User: An arginine juts from a helix at this site on heptaprenylglyceryl phosphate synthase, near a proline-containing loop. How does the starting nanobody meet that surface?

Target sequence: MLYNRKAWKHVFKLDPAKSLTSDQIREVCQSGTDAIVVGGTDNVTLEGVINLLSQIRMYSIPCVLEVSTVDAITPGFDFYDIPIVLNSQEKKWVLDAQHQAIKQFGPMIDWSELTTEGYVILNPEAKAYQLTNCYLPDREDVIAYAQMAEQMFNLPILYLEYSGTYGDPELVRQVKQHLNKTQLVYGGGITTLEQAKEMAQYADTIVVGNSLYDNFAESIETVHVKK

Starting nanobody: EVQLVESGGGLVQPGRSLTLSCAASGFTLGLFIIGWYRQAPGKQRELVAAIVFDRPHYADSVKGRFTISRDNAKNSIYLQMNSLRPEDTALYYCAAIPRGSPTDRFYWGQGTQVTVSS

Predicted structure:
């Protein structure tokens, strides 16, 4: 691989359905963040993804598509992250959507660009939680999902997703204690450098997304966690 | 060397049609085509139409009026623009990411101007 994703400490996530100015996109891409993830839950269209990708690709930075629908996939990303929603109560979000996509498009897939991520969605009010019919796991459930992801499935990533809510650093710490190979990614509610530093003590990688659209100036400063 | 050369722009009246052409060299269009973009003065460059995995996709503002097509034998892509409106006035660019490129970047043409005015 051209990039070592395990070394990524800080990532910005940009939503193709939301707007930043060209200057803001430049600032994000040149901020010193390790990578840009393109992804969202609502109104993700191929047009939106292509438009955002074309702007990011003016800069030399790794770019990842977090796949939410096969209808919004395009070539041109360095990686394609495929979520498996571990705490979903529906087989669709664990296996069936991926199975059908591979059946239809398998000959066109470059498997070296795909990364499977085990998602645990921990915010019951998140649109993704509701869409995927999750249940809210307790601490012991989350730790068991982490061990399952690493020991049974050999997943490269476990992603603790809190969406727009700042999560529980103690849970993130405890989950990290049970992972040796699988990269622990935290996303949700980071709006300040202090929050970024707190979660980065435990998560291998933090993802900052929604706050860029609410308070860009403070959110861009979260990149300084990489010190 | 990857090159994209647009042609077919010009001044047309509202309601008329125009066909843009993009000739590609240095790569084979049968892998990936990103398509056509446009940029009006003072605005960001925006997608107009693309072919992705051999299927056409269109911006909402042009659906039903514009048609993208590909001729693999001529290594070219086309944009048929019908029912043109003043808001379609822009510099139109052809863009592509060649599959298997070591840089994984967009290659852009120089652009061809389309002006829709009475």
């Amino acid at each position: 691989m051209l990039y070592n994703r395990k070394a990524w400490k800080h990532v910005f996530k940009l939503d193709p359905a939301k707007s930043l100015t060209s200057d803001q996109i430049r600032e994000v891409c040149q901020s010193g963040t390790d990578a840009i993830v393109v992804g969202g839950t609502d109104n993700v269209t191929l047009e939106g993804v292509i438009n955002l990708l074309s702007q990011i690709r003016m800069y030399s930075i790794p770019c990842v598509l977090e796949v939410s629908t096969v209808d919004a996939i395009t070539p041109g990303f360095d990686f394609y992250d495929i979520p498996i929603v571990l705490n979903s109560q529906e087989k669709k979000w664990v296996l069936d959507a991926q199975h059908q996509a591979i059946k239809q498009f398998g000959p066109m897939i470059d498997w070296s660009e795909l990364t499977t991520e085990g998602y645990v969605i921990l915010n019951p009010e998140a649109k993704a939680y509701q869409l995927t019919n999750c249940y809210l796991p307790d601490r012991e459930d989350v730790i068991a999902y982490a061990q399952m992801a690493e020991q049974m499935f050999n997943l490269p990533i476990l992603y603790l997703e809190y969406s727009g809510t700042y999560g529980d650093p103690e849970l993130v710490r405890q989950v990290k204690q049970h992972l040796n190979k699988t990269q622990l990614v935290y996303g949700g509610g980071i709006t300040t450098l202090e929050q970024a530093k707190e979660m980065a003590q435990y998560a291998d990688t933090i993802v900052v997304g929604n706050s860029l659209y609410d308070n860009f100036a403070e959110s861009i400063e979260t990149v300084h966690v990489k010190k | 060397e990857v090159q994209l050369v647009e042609s077919g722009g010009g001044l047309v009246q509202p309601g008329r049609s125009l066909t843009l052409s993009c000739a590609a060299s240095g790569f084979t269009l049968g892998l990936f085509i990103i398509g056509w973009y446009r940029q009006a003065p003072g605005k960001q460059r925006e997608l107009v139409a693309a072919i992705v995995f051999d299927r056409p996709h269109y911006a909402d503002s042009v659906k039903g009026r514009f048609t993208i097509s590909r001729d693999n034998a001529k290594n070219s892509i086309y944009l048929q623009m019908n029912s043109l409106r003043p808001e379609d006035t822009a510099l139109y660019y052809c863009a592509a990411i060649p599959r298997g490129s070591p840089t994984d970047r967009f290659y852009w043409g120089q652009g061809t101007q389309v002006t829709v005015s009475s």

Advisor: All structures and binding changes here are computed, not measured. With each chain numbered sequentially, that arginine is the target's Arg57, contacted by Asp104 and Phe106 of the binder's CDR3. The binder's framework lies along the same helix, while CDR2 covers the target loop from Ile73 to Pro75.

User: What does F32S do in the binder's CDR1?

Advisor: Phe32 has no steady target contact. The mutant ranks worse than the starting baseline and yields no reliable pose, so contacts cannot explain the result.

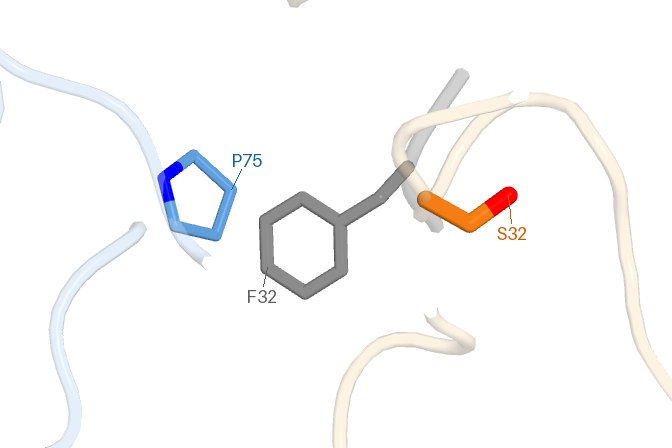
F32S near target Pro75, with the old side chain gray, the new one orange and target residues blue. Throughout, dashed lines are the polar contacts of just the one model drawn; the text counts only contacts that most of the models share.

User: What about V52H with F53W?

Advisor: In CDR2, Val52 rests on target Thr74, and Phe53 on target Ile73, Pro75 and Met108. The pair underperforms in silico, with no dependable placement. The larger rings may crowd the loop, though neither can be blamed individually.

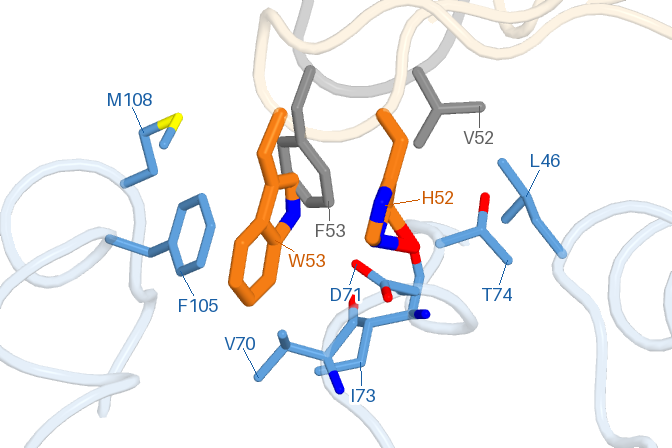
V52H and F53W among target residues including Leu46, Ile73, Thr74 and Met108.

User: And R55K with F106Y?

Advisor: Arg55 in CDR2 has no lasting contact, while Phe106 lies against target Leu53, Ser54 and Arg57. Together the substitutions are computed to be unfavorable. The pose is uncertain, leaving the cause open.

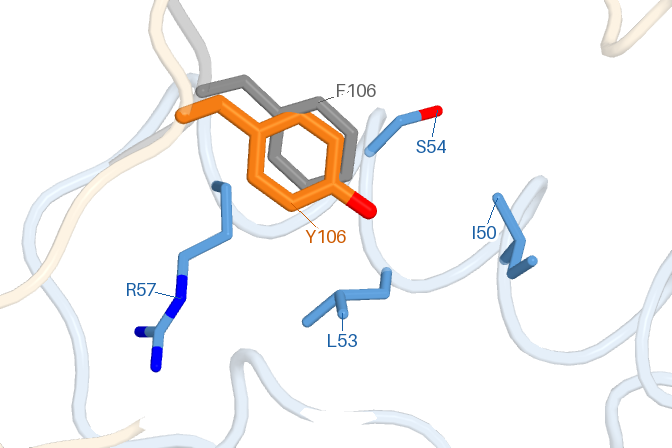
F106Y beside target Ile50, Leu53, Ser54 and Arg57.

User: How does F32A fare?

Advisor: This again replaces the binder's Phe32, which lacks a steady partner, and it ranks about the same, so the baseline stays. Ala32 finds no partner either. Binder Gln44 now meets target Ser22 and binder Ile97 meets target Gly76, without net benefit.

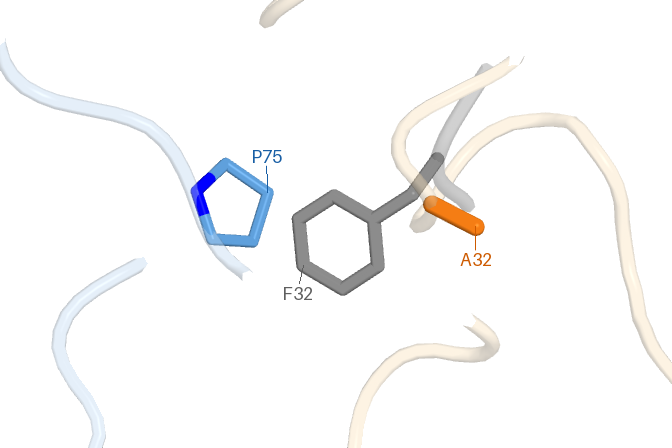
F32A near target Pro75.

User: What happens with V52L?

Advisor: Lengthening the valine that touches target Thr74 is predicted to weaken binding. No trustworthy pose emerges, although leucine may simply fit the space poorly.

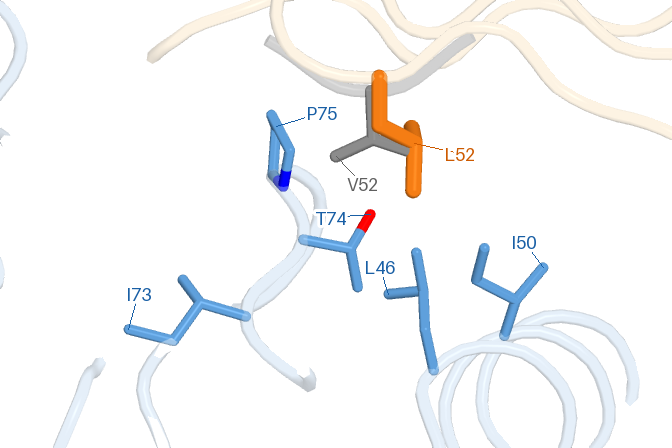
V52L among target Leu46, Ile50, Ile73, Thr74 and Pro75.

User: What about F32S with D104K?

Advisor: Binder Phe32 has no stable contact, and Asp104 makes a backbone hydrogen bond to target Arg57 while sitting near the similarly negative target Asp78. The mutant ranks far better, and both substitutions enter the baseline.

Ser32 touches target Pro75. Lys104 keeps the backbone bond, lies along target Arg57, Gly76 and Phe77, and forms a salt bridge with target Glu113. Replacing repulsion with attraction probably drives the gain, since F32S alone ranks worse.

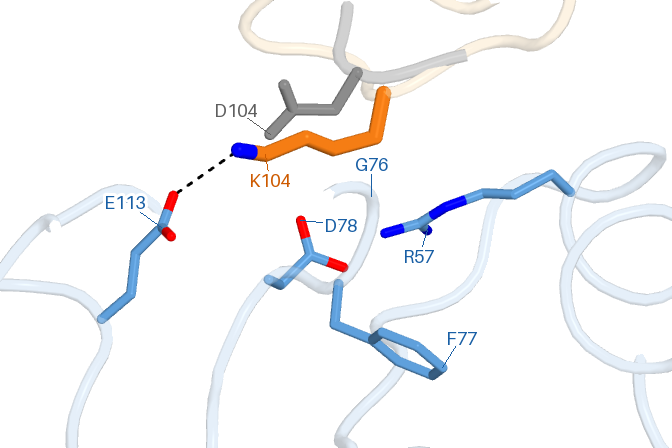
D104K with target Arg57, Gly76, Phe77, Asp78 and Glu113.

User: From that baseline, what does K104Q do?

Advisor: It replaces the lysine paired with target Glu113, and is predicted to weaken binding greatly. Gln104 retains the backbone bond and packing against target Arg57 and Gly76, but loses target Phe77 and the salt bridge. That suggests positive charge matters here.

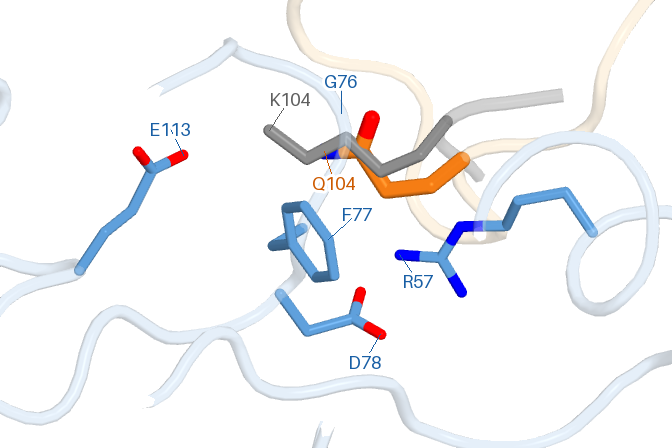
K104Q with target Arg57, Gly76, Phe77, Asp78 and Glu113.

User: And I33F?

Advisor: Ile33 in CDR1 spans target Ile50 and Pro75. The mutant ranks worse. Phe33 trades Pro75 for target Leu53. Despite gains elsewhere, binder Phe106 loses that leucine, and binder Leu47 loses target Glu47 and Asn51. The ring probably disturbs neighboring packing.

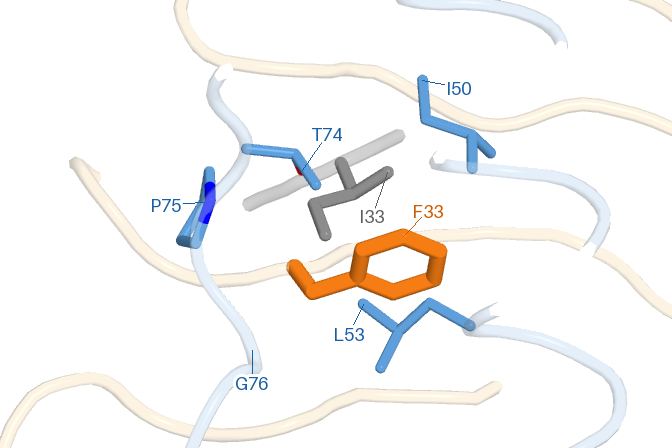
I33F among target Ile50, Leu53, Thr74, Pro75 and Gly76.

User: How does V52L behave on this baseline?

Advisor: Here binder Val52 touches target Leu46 and Thr74. The substitution is computed to be strongly unfavorable. Leu52 keeps Leu46 but exchanges Thr74 for target Ile50, and binder Ile33 loses target Pro75. The longer side chain seems to favor the helix at the loop's expense.

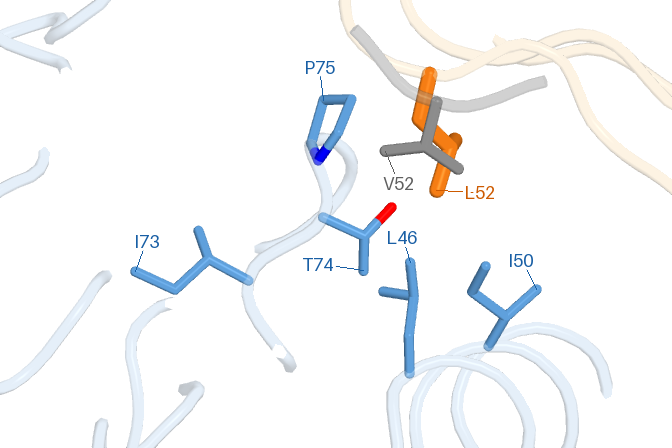
V52L beside target Leu46, Ile50, Ile73, Thr74 and Pro75.

User: What about F53V?

Advisor: Binder Phe53 covers target Ile73, Thr74, Pro75 and Met108. The mutant ranks far worse. Val53 reaches only Pro75 and the binder shifts, its Leu47 leaving target Glu47 and Ile50. Valine is probably too small for this largely hydrophobic patch.

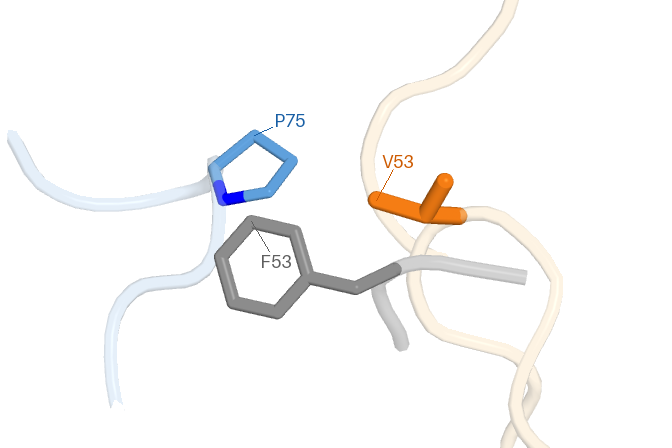
F53V near target Pro75, with the old binder laid onto the new pose.

User: And A50L with V52T?

Advisor: In CDR2, Ala50 grazes target Ile50, and Val52 contacts target Leu46 and Thr74. The pair underperforms severely in silico. Binder Leu50 only brushes the helix, while Thr52 hydrogen-bonds to Thr74 and exchanges Leu46 for Ile50. The binder moves, and its Leu47 loses target Glu47, Ile50 and Asn51. Either added bulk or added polarity could be responsible.

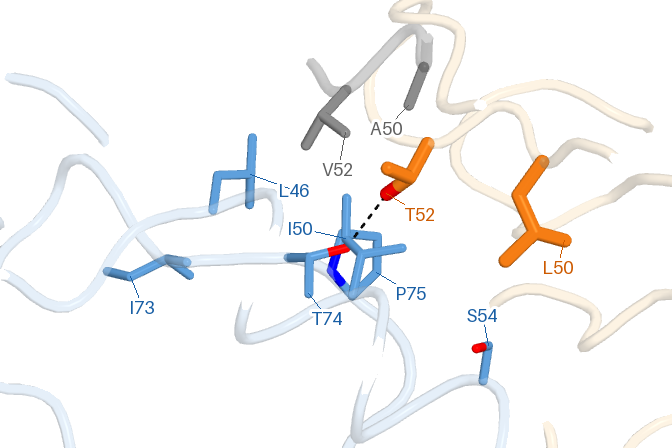
A50L and V52T among target residues including Leu46, Ile50, Ser54 and Thr74.

User: What do I33E and T103Y do together?

Advisor: Binder Ile33 sits against target Ile50 and Pro75, and Thr103 in CDR3 skims target Arg57. The pair is predicted to weaken binding. Tyr103 reaches target Leu2, but Glu33 keeps only Pro75. A charge may suit that nonpolar spot poorly, though the effects are not separated.

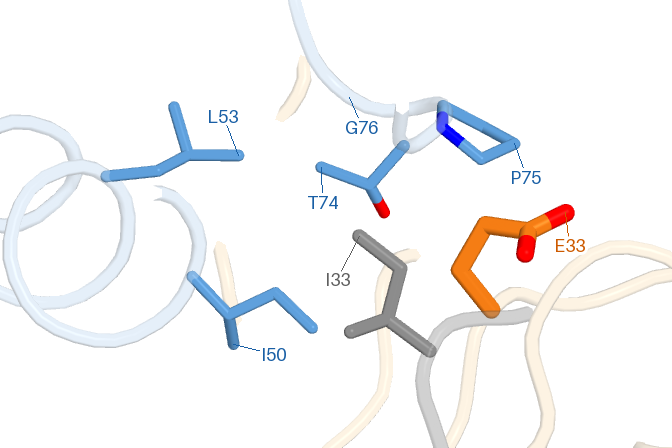
I33E among target Ile50, Leu53, Thr74, Pro75 and Gly76.

User: And I33Y?

Advisor: This replaces the same isoleucine between target Ile50 and Pro75, and ranks worse. Tyr33 keeps both partners, and binder Leu31 and Arg99 reach target Met108. However, binder Leu47 loses target Glu47 and Asn51, and Lys104 loses its packing against target Arg57. As with phenylalanine, a ring appears to cost contacts elsewhere.

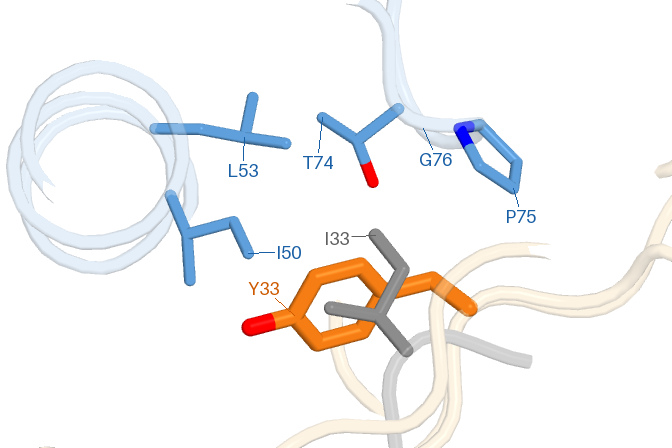
I33Y among target Ile50, Leu53, Thr74, Pro75 and Gly76.

User: How about I33L with K104Y?

Advisor: Binder Ile33 touches target Ile50 and Pro75, while Lys104 contacts target Arg57, Gly76, Phe77 and Glu113. The combination is computed to be highly unfavorable. Leu33 keeps both partners, but Tyr104 offers Glu113 a hydrogen bond in place of the salt bridge, and some helix contacts disappear. Lost charge is a plausible cause, given K104Q, though leucine may contribute.

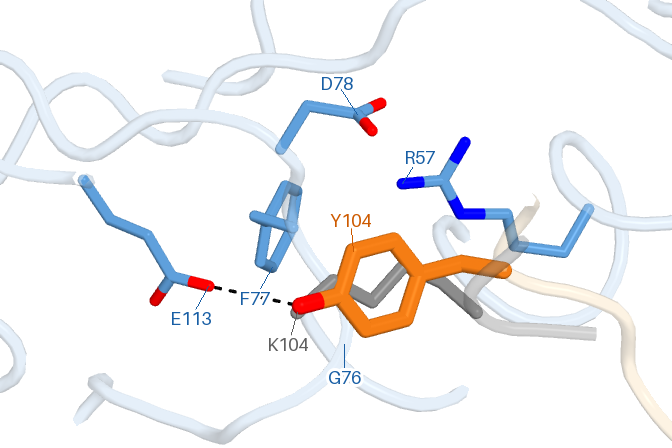
K104Y with target Arg57, Gly76, Phe77, Asp78 and Glu113.

User: What does Y58I do?

Advisor: Tyr58 in CDR2 only grazes target Glu47. The substitution is predicted to strengthen binding and joins the baseline. Ile58 makes no steady contact itself, but binder Ala59 now rests against Glu47, and binder Asp60 forms a backbone hydrogen bond to it. Removing the ring may let this stretch settle closer.

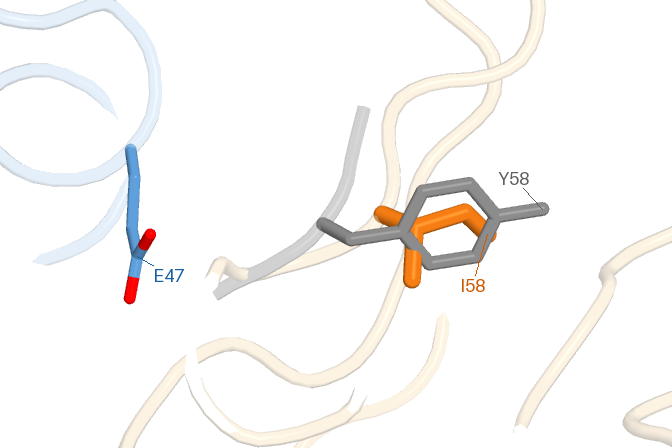
Y58I near target Glu47.

User: Which design ranks best overall, and what does this target want?

Advisor: The design carrying F32S, D104K and Y58I, which ranks far better than the start and has a confidently predicted interface: EVQLVESGGGLVQPGRSLTLSCAASGFTLGLSIIGWYRQAPGKQRELVAAIVFDRPHIADSVKGRFTISRDNAKNSIYLQMNSLRPEDTALYYCAAIPRGSPTKRFYWGQGTQVTVSS

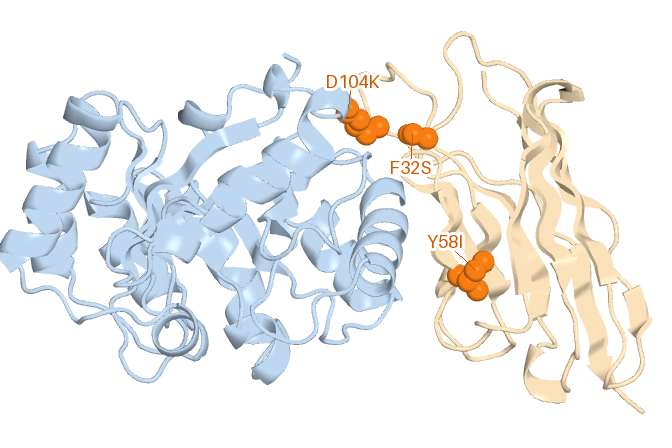
The whole final complex, with the target pale blue, the binder pale orange and side chains that differ from the start as orange spheres.

The predictions favor a long, positive side chain at binder position 104, reaching target Glu113 near Arg57. Across the target's helix and Pro75 loop, they favor branched hydrophobic residues, Ile33 and Val52, with an aromatic Phe53. The binder's Tyr37, Leu47, Phe106 and Trp108 line the helix. Isoleucine is preferred to tyrosine at binder position 58, while Ser32 is supported only alongside Lys104.

They disfavor an acidic or neutral residue at binder position 104, rings at 33, extra length at 52 and a small side chain at 53, along with new contacts that come at the cost of binder Leu47's hold on the helix.